Client: The target is an FHA domain-containing protein from Polyangiaceae.

Target sequence: MAPRCIVEIRGGKLTGTKAVLDPGRTLRVGRSDLADLVVPHDAQLSAPHFELTWDGARCTLRDLRSLTGTRLDGAAVAALHEAEVQHGAWIQAGHTDFMVYVEGHTPPPADAGDDDDDEELDEEERRARVARRAAAERALAALRDEAAVAPLYVVLDAARDDRILELLRESVERHQSLYEGQPAEPLDEVAPYLAGPMAPDSRLLERLVREGWGRRWGIFCTSEEKFAEVRRHFRRFLMAELEDELDRVYFRFYDPRVMSTFLPVCSVSQLDELTRQLTRILCEDRQGRLLSMGRNAGAGS

Starting binder: MSEAARLFPPGLYEELKRVLRKYVSNEKNVKNIADAVFEIFVDQGYTEDDDMEELIEKVKEKGLNFLIYKFLGLKS

Computed backbone of the complex, before any changes:
């Protein structure tokens, strides 16, 4: 229940790697195994370079006499002096960027949560909100059950809602764009992201479903493969390779309308290809129900 | 008929469904596919009749696997 502090690596082959600090912990960052968060390919990082301390409310940064220095939000930090680090802070050390976030820092938007303004809506709108919330609770329960039996991942369309990247950044789960890209690209804000794995009690899972169910935020899957393999799997389907004049229309497998519509009409061989590295695909259908399809689910039928 | 289909000439939605029935026997699936196609075209701003007519012609020529390839990225 107490918030954790999250340190995310931006850029290079460790992009999306997160270190998590429980209250009362100190995290050393550097090039070698003398640090807790290790960036071994950055020759400009000192063996330990800096440390972060999280007390459950405040995060502080201390440069450990690094050879190349540490910057916090663009300003150099004096060696061995404490600097307070705010949520969303940017730390530069060597050739590596680190972002610092507090778990669950930004509350849900008022119109997306369980606020008390239901009486201001007309009757039809109130019924729709209640129905969506009920569908979300049923879906959350089902997705928690799936996460208990296999690692659960999600592919999210960041273009659907600015809240999506906000949630990803404030969560302990790994997330990474499916695009092959340079850090800080404009497309990062509209890219599809893989996130996970999510445990049954994941705060990210809870927020994605309670805030996003029925809003076409993305699709879920389970897989025994590691994050990188699941990401590689979905990257295979990112762009339809077509030689005709419809190539300007982008059909996206991670749109639940696409997945829920076409899963029921896939051949066995098409479903096998889609699920080759996965155990199950799960998404909302047009009525807000959870549609689920397993690689082996139809074997007996 | 979905709201998106109203942005096109009235016959195109029914024509797509007629073509889909050659490949999809479940009428619920026919409707869902047609709705999804029209909604996605509108969401992406492709409301010209030519774009939808081209899609329908591709489905006539290549069948359901064209849509599965186009929407999911699966090779037939």
């Amino acid at each position: 229940m107490a918030p954790r502090c999250i340190v995310e690596i931006r850029g290079g082959k460790l992009t999306g790697t997160k270190a998590v600090l429980d209250p009362g912990r100190t995290l050393r960052v550097g090039r070698s195994d003398l640090a807790d968060l290790v960036v071994p390919h950055d020759a400009q990082l000192s063996a330990p370079h800096f440390e972060l301390t999280w007390d459950g409310a405040r995060c502080t940064l201390r440069d450990l006499r690094s050879l190349t220095g540490t910057r916090l939000d663009g300003a150099a930090v004096a060696a061995l002096h404490e600097a307070e680090v705010q949520h969303g802070a940017w730390i530069q050390a060597g050739h590596t960027d680190f972002m610092v976030y507090v778990e669950g820092h930004t509350p849900p938007p008022a119109d997306a949560g369980d606020d008390d303004d239901d009486e201001e809506l007309d009757e039809e709108e109130r019924r729709a909100r209640v129905a969506r919330r009920a569908a979300a609770e049923r879906a959350l329960a089902a997705l928690r059950d799936e996460a208990a039996v296999a690692p659960l991942y999600v592919v999210l369309d960041a273009a659907r809602d600015d809240r999506i990247l906000e949630l990803l950044r404030e969560s302990v789960e790994r997330h990474q764009s499916l695009y092959e890209g340079q850090p800080a690209e404009p497309l990062d804000e509209v890219a599809p992201y893989l996130a996970g794995p999510m445990a049954p009690d994941s705060r990210l899972l809870e927020r994605l479903v309670r805030e996003g169910w029925g809003r076409r935020w993305g699709i879920f899957c389970t897989s025994e493969e590691k994050f990188a393999e699941v990401r590689r799997h979905f990257r295979r389907f990112l762009m339809a390779e077509l030689e005709d004049e419809l190539d300007r229309v982008y059909f996206r497998f991670y749109d639940p309308r696409v997945m829920s519509t076409f899963l029921p009409v896939c051949s066995v061989s098409q479903l096998d290809e889609l699920t080759r590295q996965l155990t199950r695909i799960l998404c909302e259908d047009r009525q807000g129900r959870l549609l689920s399809m397993g690689r082996n689910a139809g074997a007996g039928s | 008929m979905s709201e998106a289909a109203r942005l096109f000439p009235p016959g195109l939605y029914e024509e797509l469904k007629r073509v889909l029935r050659k490949y999809v026997s479940n009428e619920k699936n026919v409707k869902n596919i047609a709705d999804a196609v029209f909604e996605i075209f509108v969401d992406q701003g492709y409301t010209e009749d030519d774009d939808m007519e081209e899609l329908i012609e591709k489905v006539k020529e290549k069948g359901l696997n064209f849509l599965i390839y186009k929407f999911l990225g699966l090779k037939s």

Consultant: All structures and binding outcomes here are computer predictions, not measurements.

Client: The first round is K31E. What happens?

Consultant: K31, in the binder's third helix, has no lasting contact with the target. The edit is predicted to be helpful, and the result becomes the parent sequence. E31 makes no lasting contact either. Binder D43 gains a salt bridge to target R160 and binder Y69 leaves target A240, but neither shift clearly explains the gain.

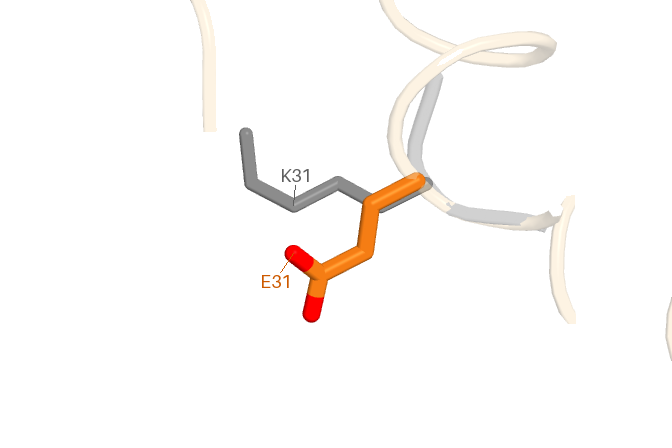
K31E has no target residue near enough to draw; close-ups show the old side chain in gray, the new in orange and target residues in blue. Dashes in these pictures mark polar contacts in a single prediction; only those that persist from model to model count as bonds in the text.

Client: What about E54Q+K58V?

Consultant: Both sit in helix 4, with E54 against target L246 and K58 against target E245. Computed binding goes down, so the pair is dropped. Q54 only grazes target R248, V58 stays beside E245, and the binder's bridge to target R160 disappears. Losing a positive charge near an acidic loop may be the cost, though the edits aren't separated.

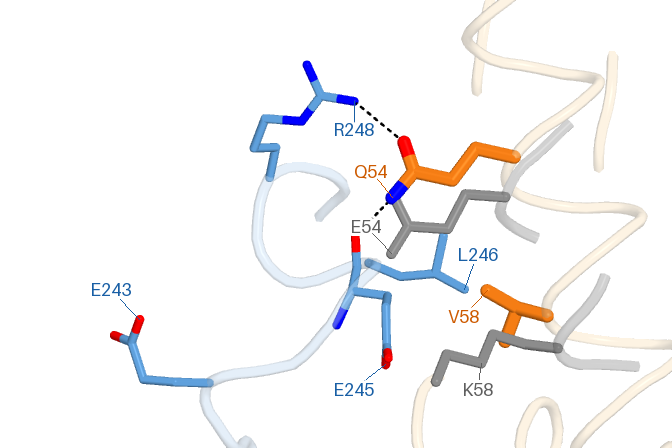
E54Q+K58V is shown with target E243, E245, L246 and R248.

Client: How does L72F fare?

Consultant: L72, in helix 5, nestles among target F253, V258, M259, F262 and L274. The variant is predicted to bind worse, and leucine stays. F72 keeps those neighbors and reaches target C266, which binder I68 loses. The rigid ring may crowd a hydrophobic pocket that leucine already fills.

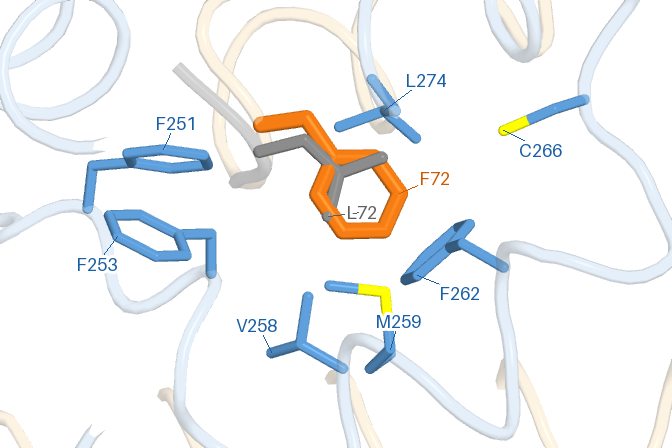
L72F is shown among target F251, F253, V258, M259, F262, C266 and L274.

Client: And Y46H?

Consultant: This binder loop tyrosine lies against target R248 and V249 and hydrogen-bonds to the R248 backbone. The edit is predicted to be harmless, but brings no gain and isn't kept. Histidine makes the same contacts, suggesting that either ring can supply the surface and the hydrogen-bond donor.

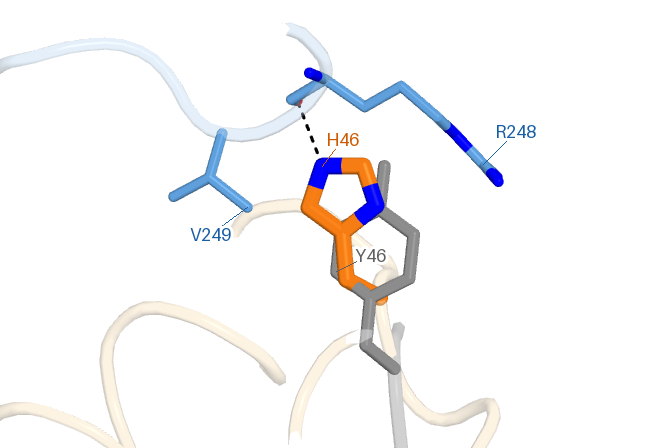
Y46H appears beside target R248 and V249.

Client: What does D49R+L64E do?

Consultant: D49, in helix 4, has no regular target partner, while L64, in helix 5, rests on target V265. Computed binding goes down sharply, and both edits are discarded. R49 finds no partner, E64 hardly reaches V265, and binder I68 and L72 lose target C266 and V258, respectively. A charge on a hydrophobic surface is the likelier cause, although D49R may contribute.

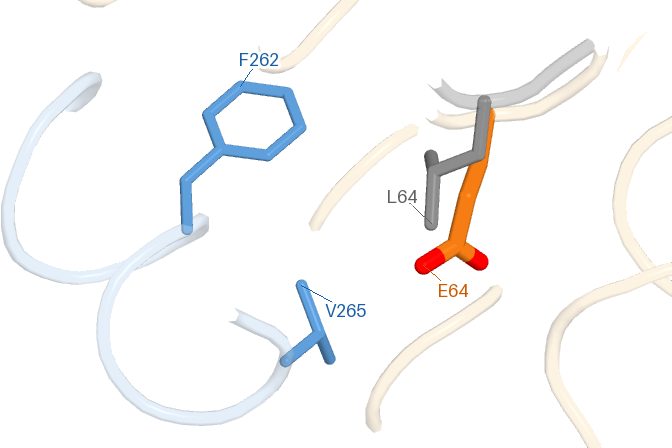
L64E is drawn with target F262 and V265.

Client: How about A36L?

Consultant: A36, in helix 3, touches only target T261. Leucine is expected to enhance affinity, and it joins the parent sequence. L36 spans target R257, V258, T261 and F262, probably filling space that alanine leaves empty. Elsewhere, the binder regains target A240 but loses the bridge to target R160, and binder L72 gives up V258.

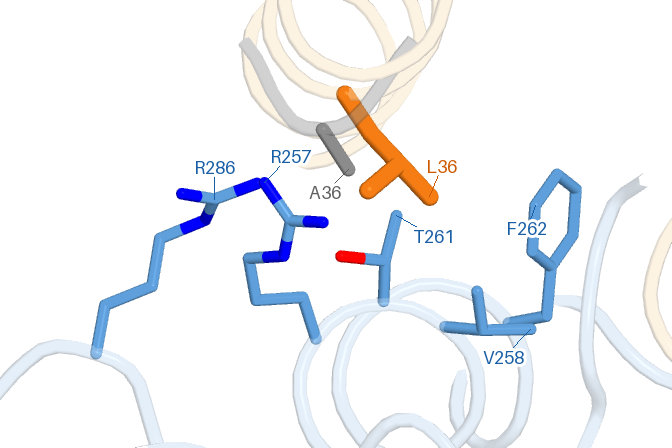
A36L is shown with target R257, V258, T261, F262 and R286.

Client: What comes of D50E+F71G?

Consultant: D50, in helix 4, makes no sustained target contact. F71, in helix 5, presses against target F251, V258 and F262, and its backbone hydrogen-bonds to that of target F253. This design is predicted to bind better, so both edits carry forward.

E50 remains off the interface, and G71 keeps only the backbone bond. Binder L36 now reaches target F251 as binder F41 leaves it, and binder I68 gains target V265. Glycine usually costs packing and helix stability, but removing the ring may let its neighbors settle closer. Neither edit can be credited alone.

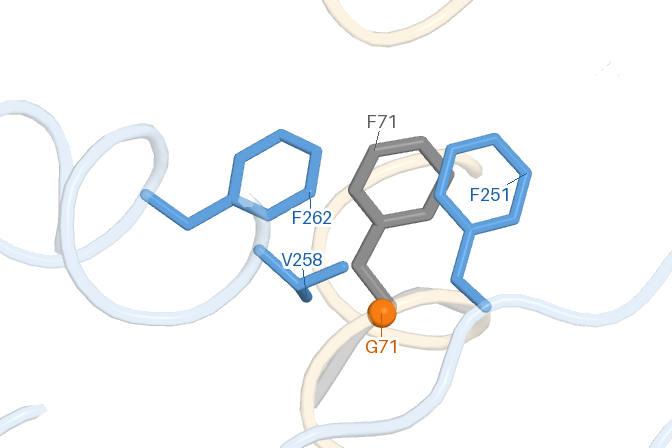
F71G appears with target F251, V258 and F262.

Client: What happens with I68F?

Consultant: I68, in helix 5, meets target F262, V265 and Q270. The edit is expected to reduce affinity and is left out. F68 adds target C266, but binder I33 loses F262, binder L64 loses V265, and binder E54 loses a salt bridge to target R248. The extra bulk plausibly pushes other parts of the interface apart.

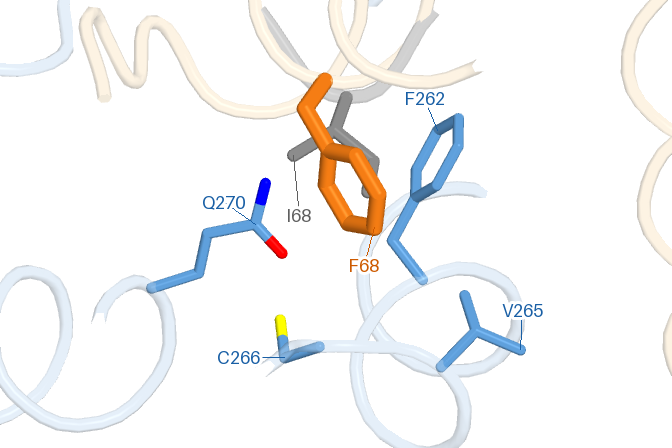
I68F is drawn beside target F262, V265, C266 and Q270.

Client: And the round with L74I?

Consultant: L74, in the binder's tail, lies against target F237, Q270, E273 and L274. Computed binding is essentially unchanged, so the parent sequence stands. Isoleucine keeps the same partners, and binder K62 gains a salt bridge to target D244. This patch seems to accept either aliphatic shape.

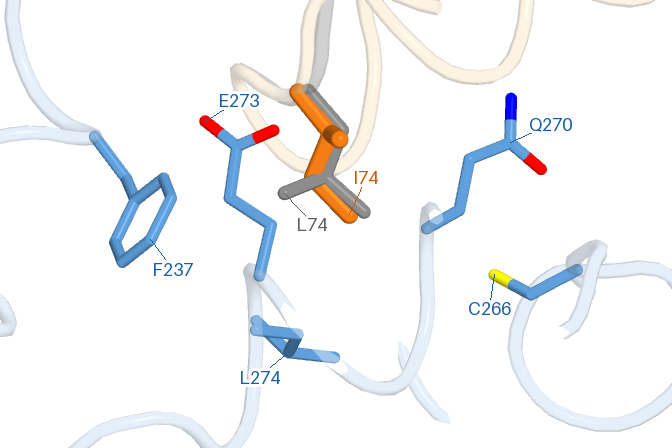
L74I is shown with target F237, C266, Q270, E273 and L274.

Client: What about K58R?

Consultant: In the current parent sequence, K58 forms a salt bridge with target E245. The variant is predicted to bind about as well and isn't adopted. R58 pairs with target D244 instead, and binder S76 gains a hydrogen bond to target E273. Given the earlier pair containing valine, positive charge may matter more here than the exact partner.

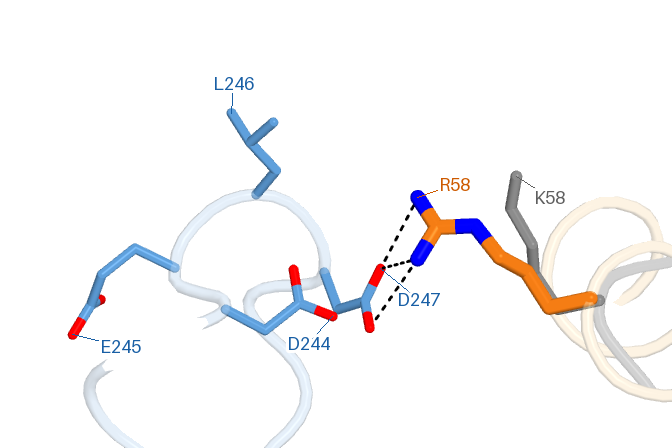
K58R appears alongside target D244, E245, L246 and D247.

Client: How does E39A turn out?

Consultant: E39, in helix 3, forms salt bridges with target R257 and R286. Removing it is predicted to be harmless, though the edit isn't retained. A39 just brushes R257, while binder N32 picks up hydrogen bonds and packing with R286. That may compensate, or the bridges may be worth little in competition with water.

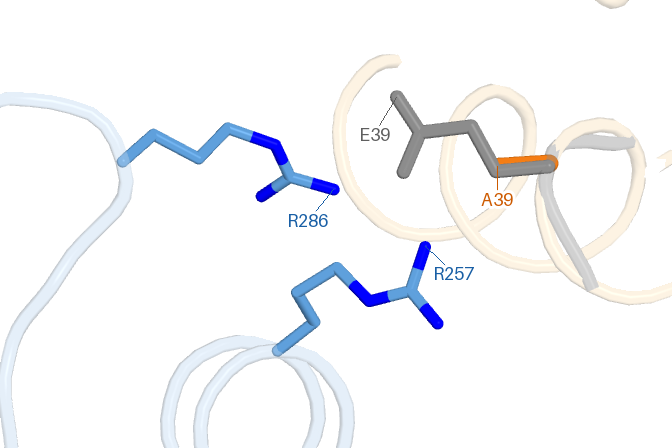
E39A is drawn with target R257 and R286.

Client: What does I33W+D51P do?

Consultant: I33, in helix 3, fits against target T261, F262 and V265, and D51, in helix 4, bridges to target R248. The pair is predicted to be very harmful and is rejected. W33 keeps the same neighbors, but P51 loses touch with the target. Binder N29 and L64 leave V265 and binder E54 loses R248, despite new contacts with target R160 and F251. Tryptophan may wedge the surfaces apart, proline may distort its helix, or both.

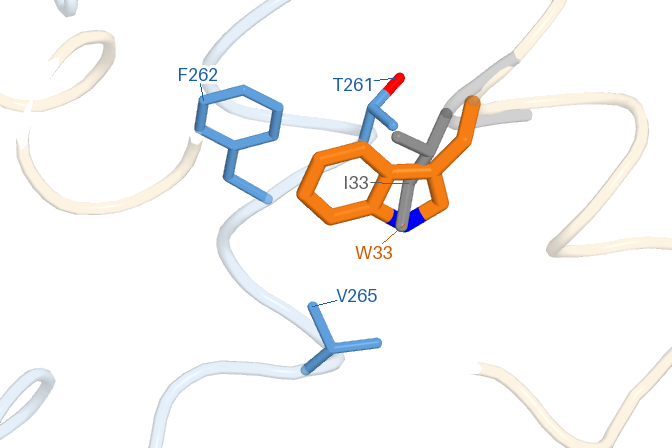
I33W is shown against target T261, F262 and V265.

Client: And D51S+E54Q?

Consultant: Both helix 4 acids pair with target R248, and E54 also leans on target L246. Computed binding holds roughly level, leaving the parent sequence as it is. S51 and Q54 merely skim L246, so these bridges look dispensable. That points toward K58V in the earlier E54Q+K58V round, although the parent sequence differs.

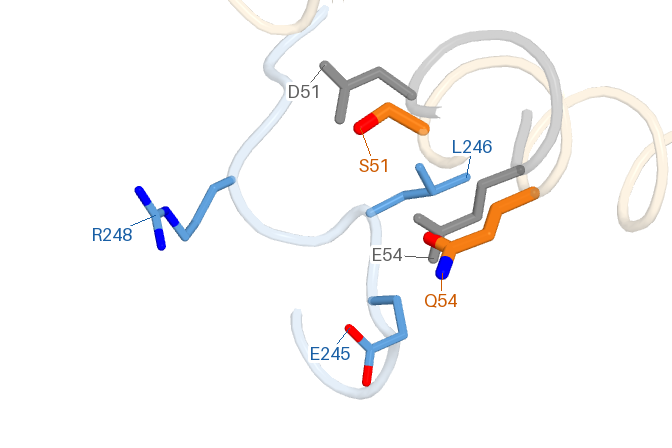
D51S+E54Q appears with target E245, L246 and R248.

Client: What happens with I33D?

Consultant: This replaces the isoleucine covering target T261, F262 and V265. The design is predicted to bind far worse, so I33 stays. D33 has only a glancing contact with T261. Binder N29 loses V265 and binder L36 loses target F251 and V258, while binder L55 and L67 pick up F251. A short, charged side chain probably cannot cover this nonpolar patch and is costly to bury.

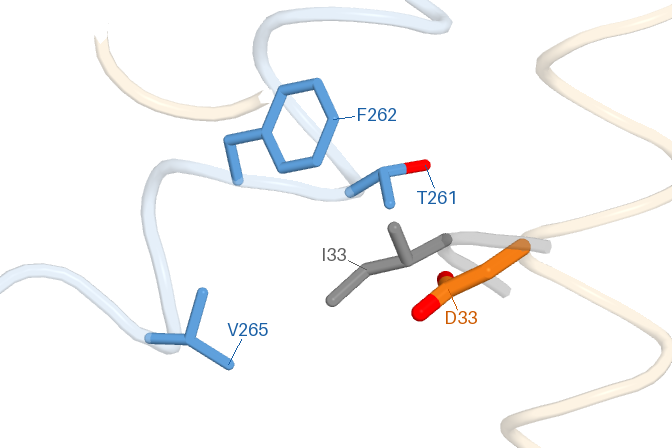
I33D is drawn beside target T261, F262 and V265.

Client: Which design is best overall?

Consultant: The one carrying K31E+A36L+D50E+F71G, which is predicted to bind far better than the start and has a confidently modelled interface.

Final binder: MSEAARLFPPGLYEELKRVLRKYVSNEKNVENIADLVFEIFVDQGYTEDEDMEELIEKVKEKGLNFLIYKGLGLKS

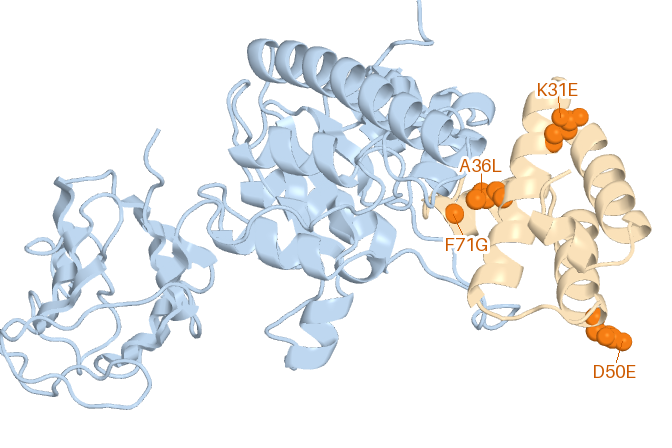
The whole complex shows the target in pale blue and the binder in pale orange, with side chains changed from the start as orange spheres.

Client: So what does this target want from a binder?

Consultant: The predictions favor medium-sized aliphatic side chains over the target surface around F251, V258, T261, F262 and V265. Binder I33, L36, I68 and L72 carry that contact, probably with L64. Growing alanine to leucine at 36 helps, whereas phenylalanine at 68 or 72 hurts. Glycine at 71 keeps the backbone bond to target F253 and is favored, at least alongside L36 and E50.

The binder's polar contacts look more forgiving: the salt bridges from 39, or from 51 and 54, can go, though a positive charge at 58 seems worth keeping. Glutamate is favored over lysine at 31 for unclear reasons, 46 accepts tyrosine or histidine, and 74 accepts leucine or isoleucine. Above all, the predictions argue against aspartate at 33 and, on evidence from paired edits only, against glutamate at 64, tryptophan at 33 and proline at 51.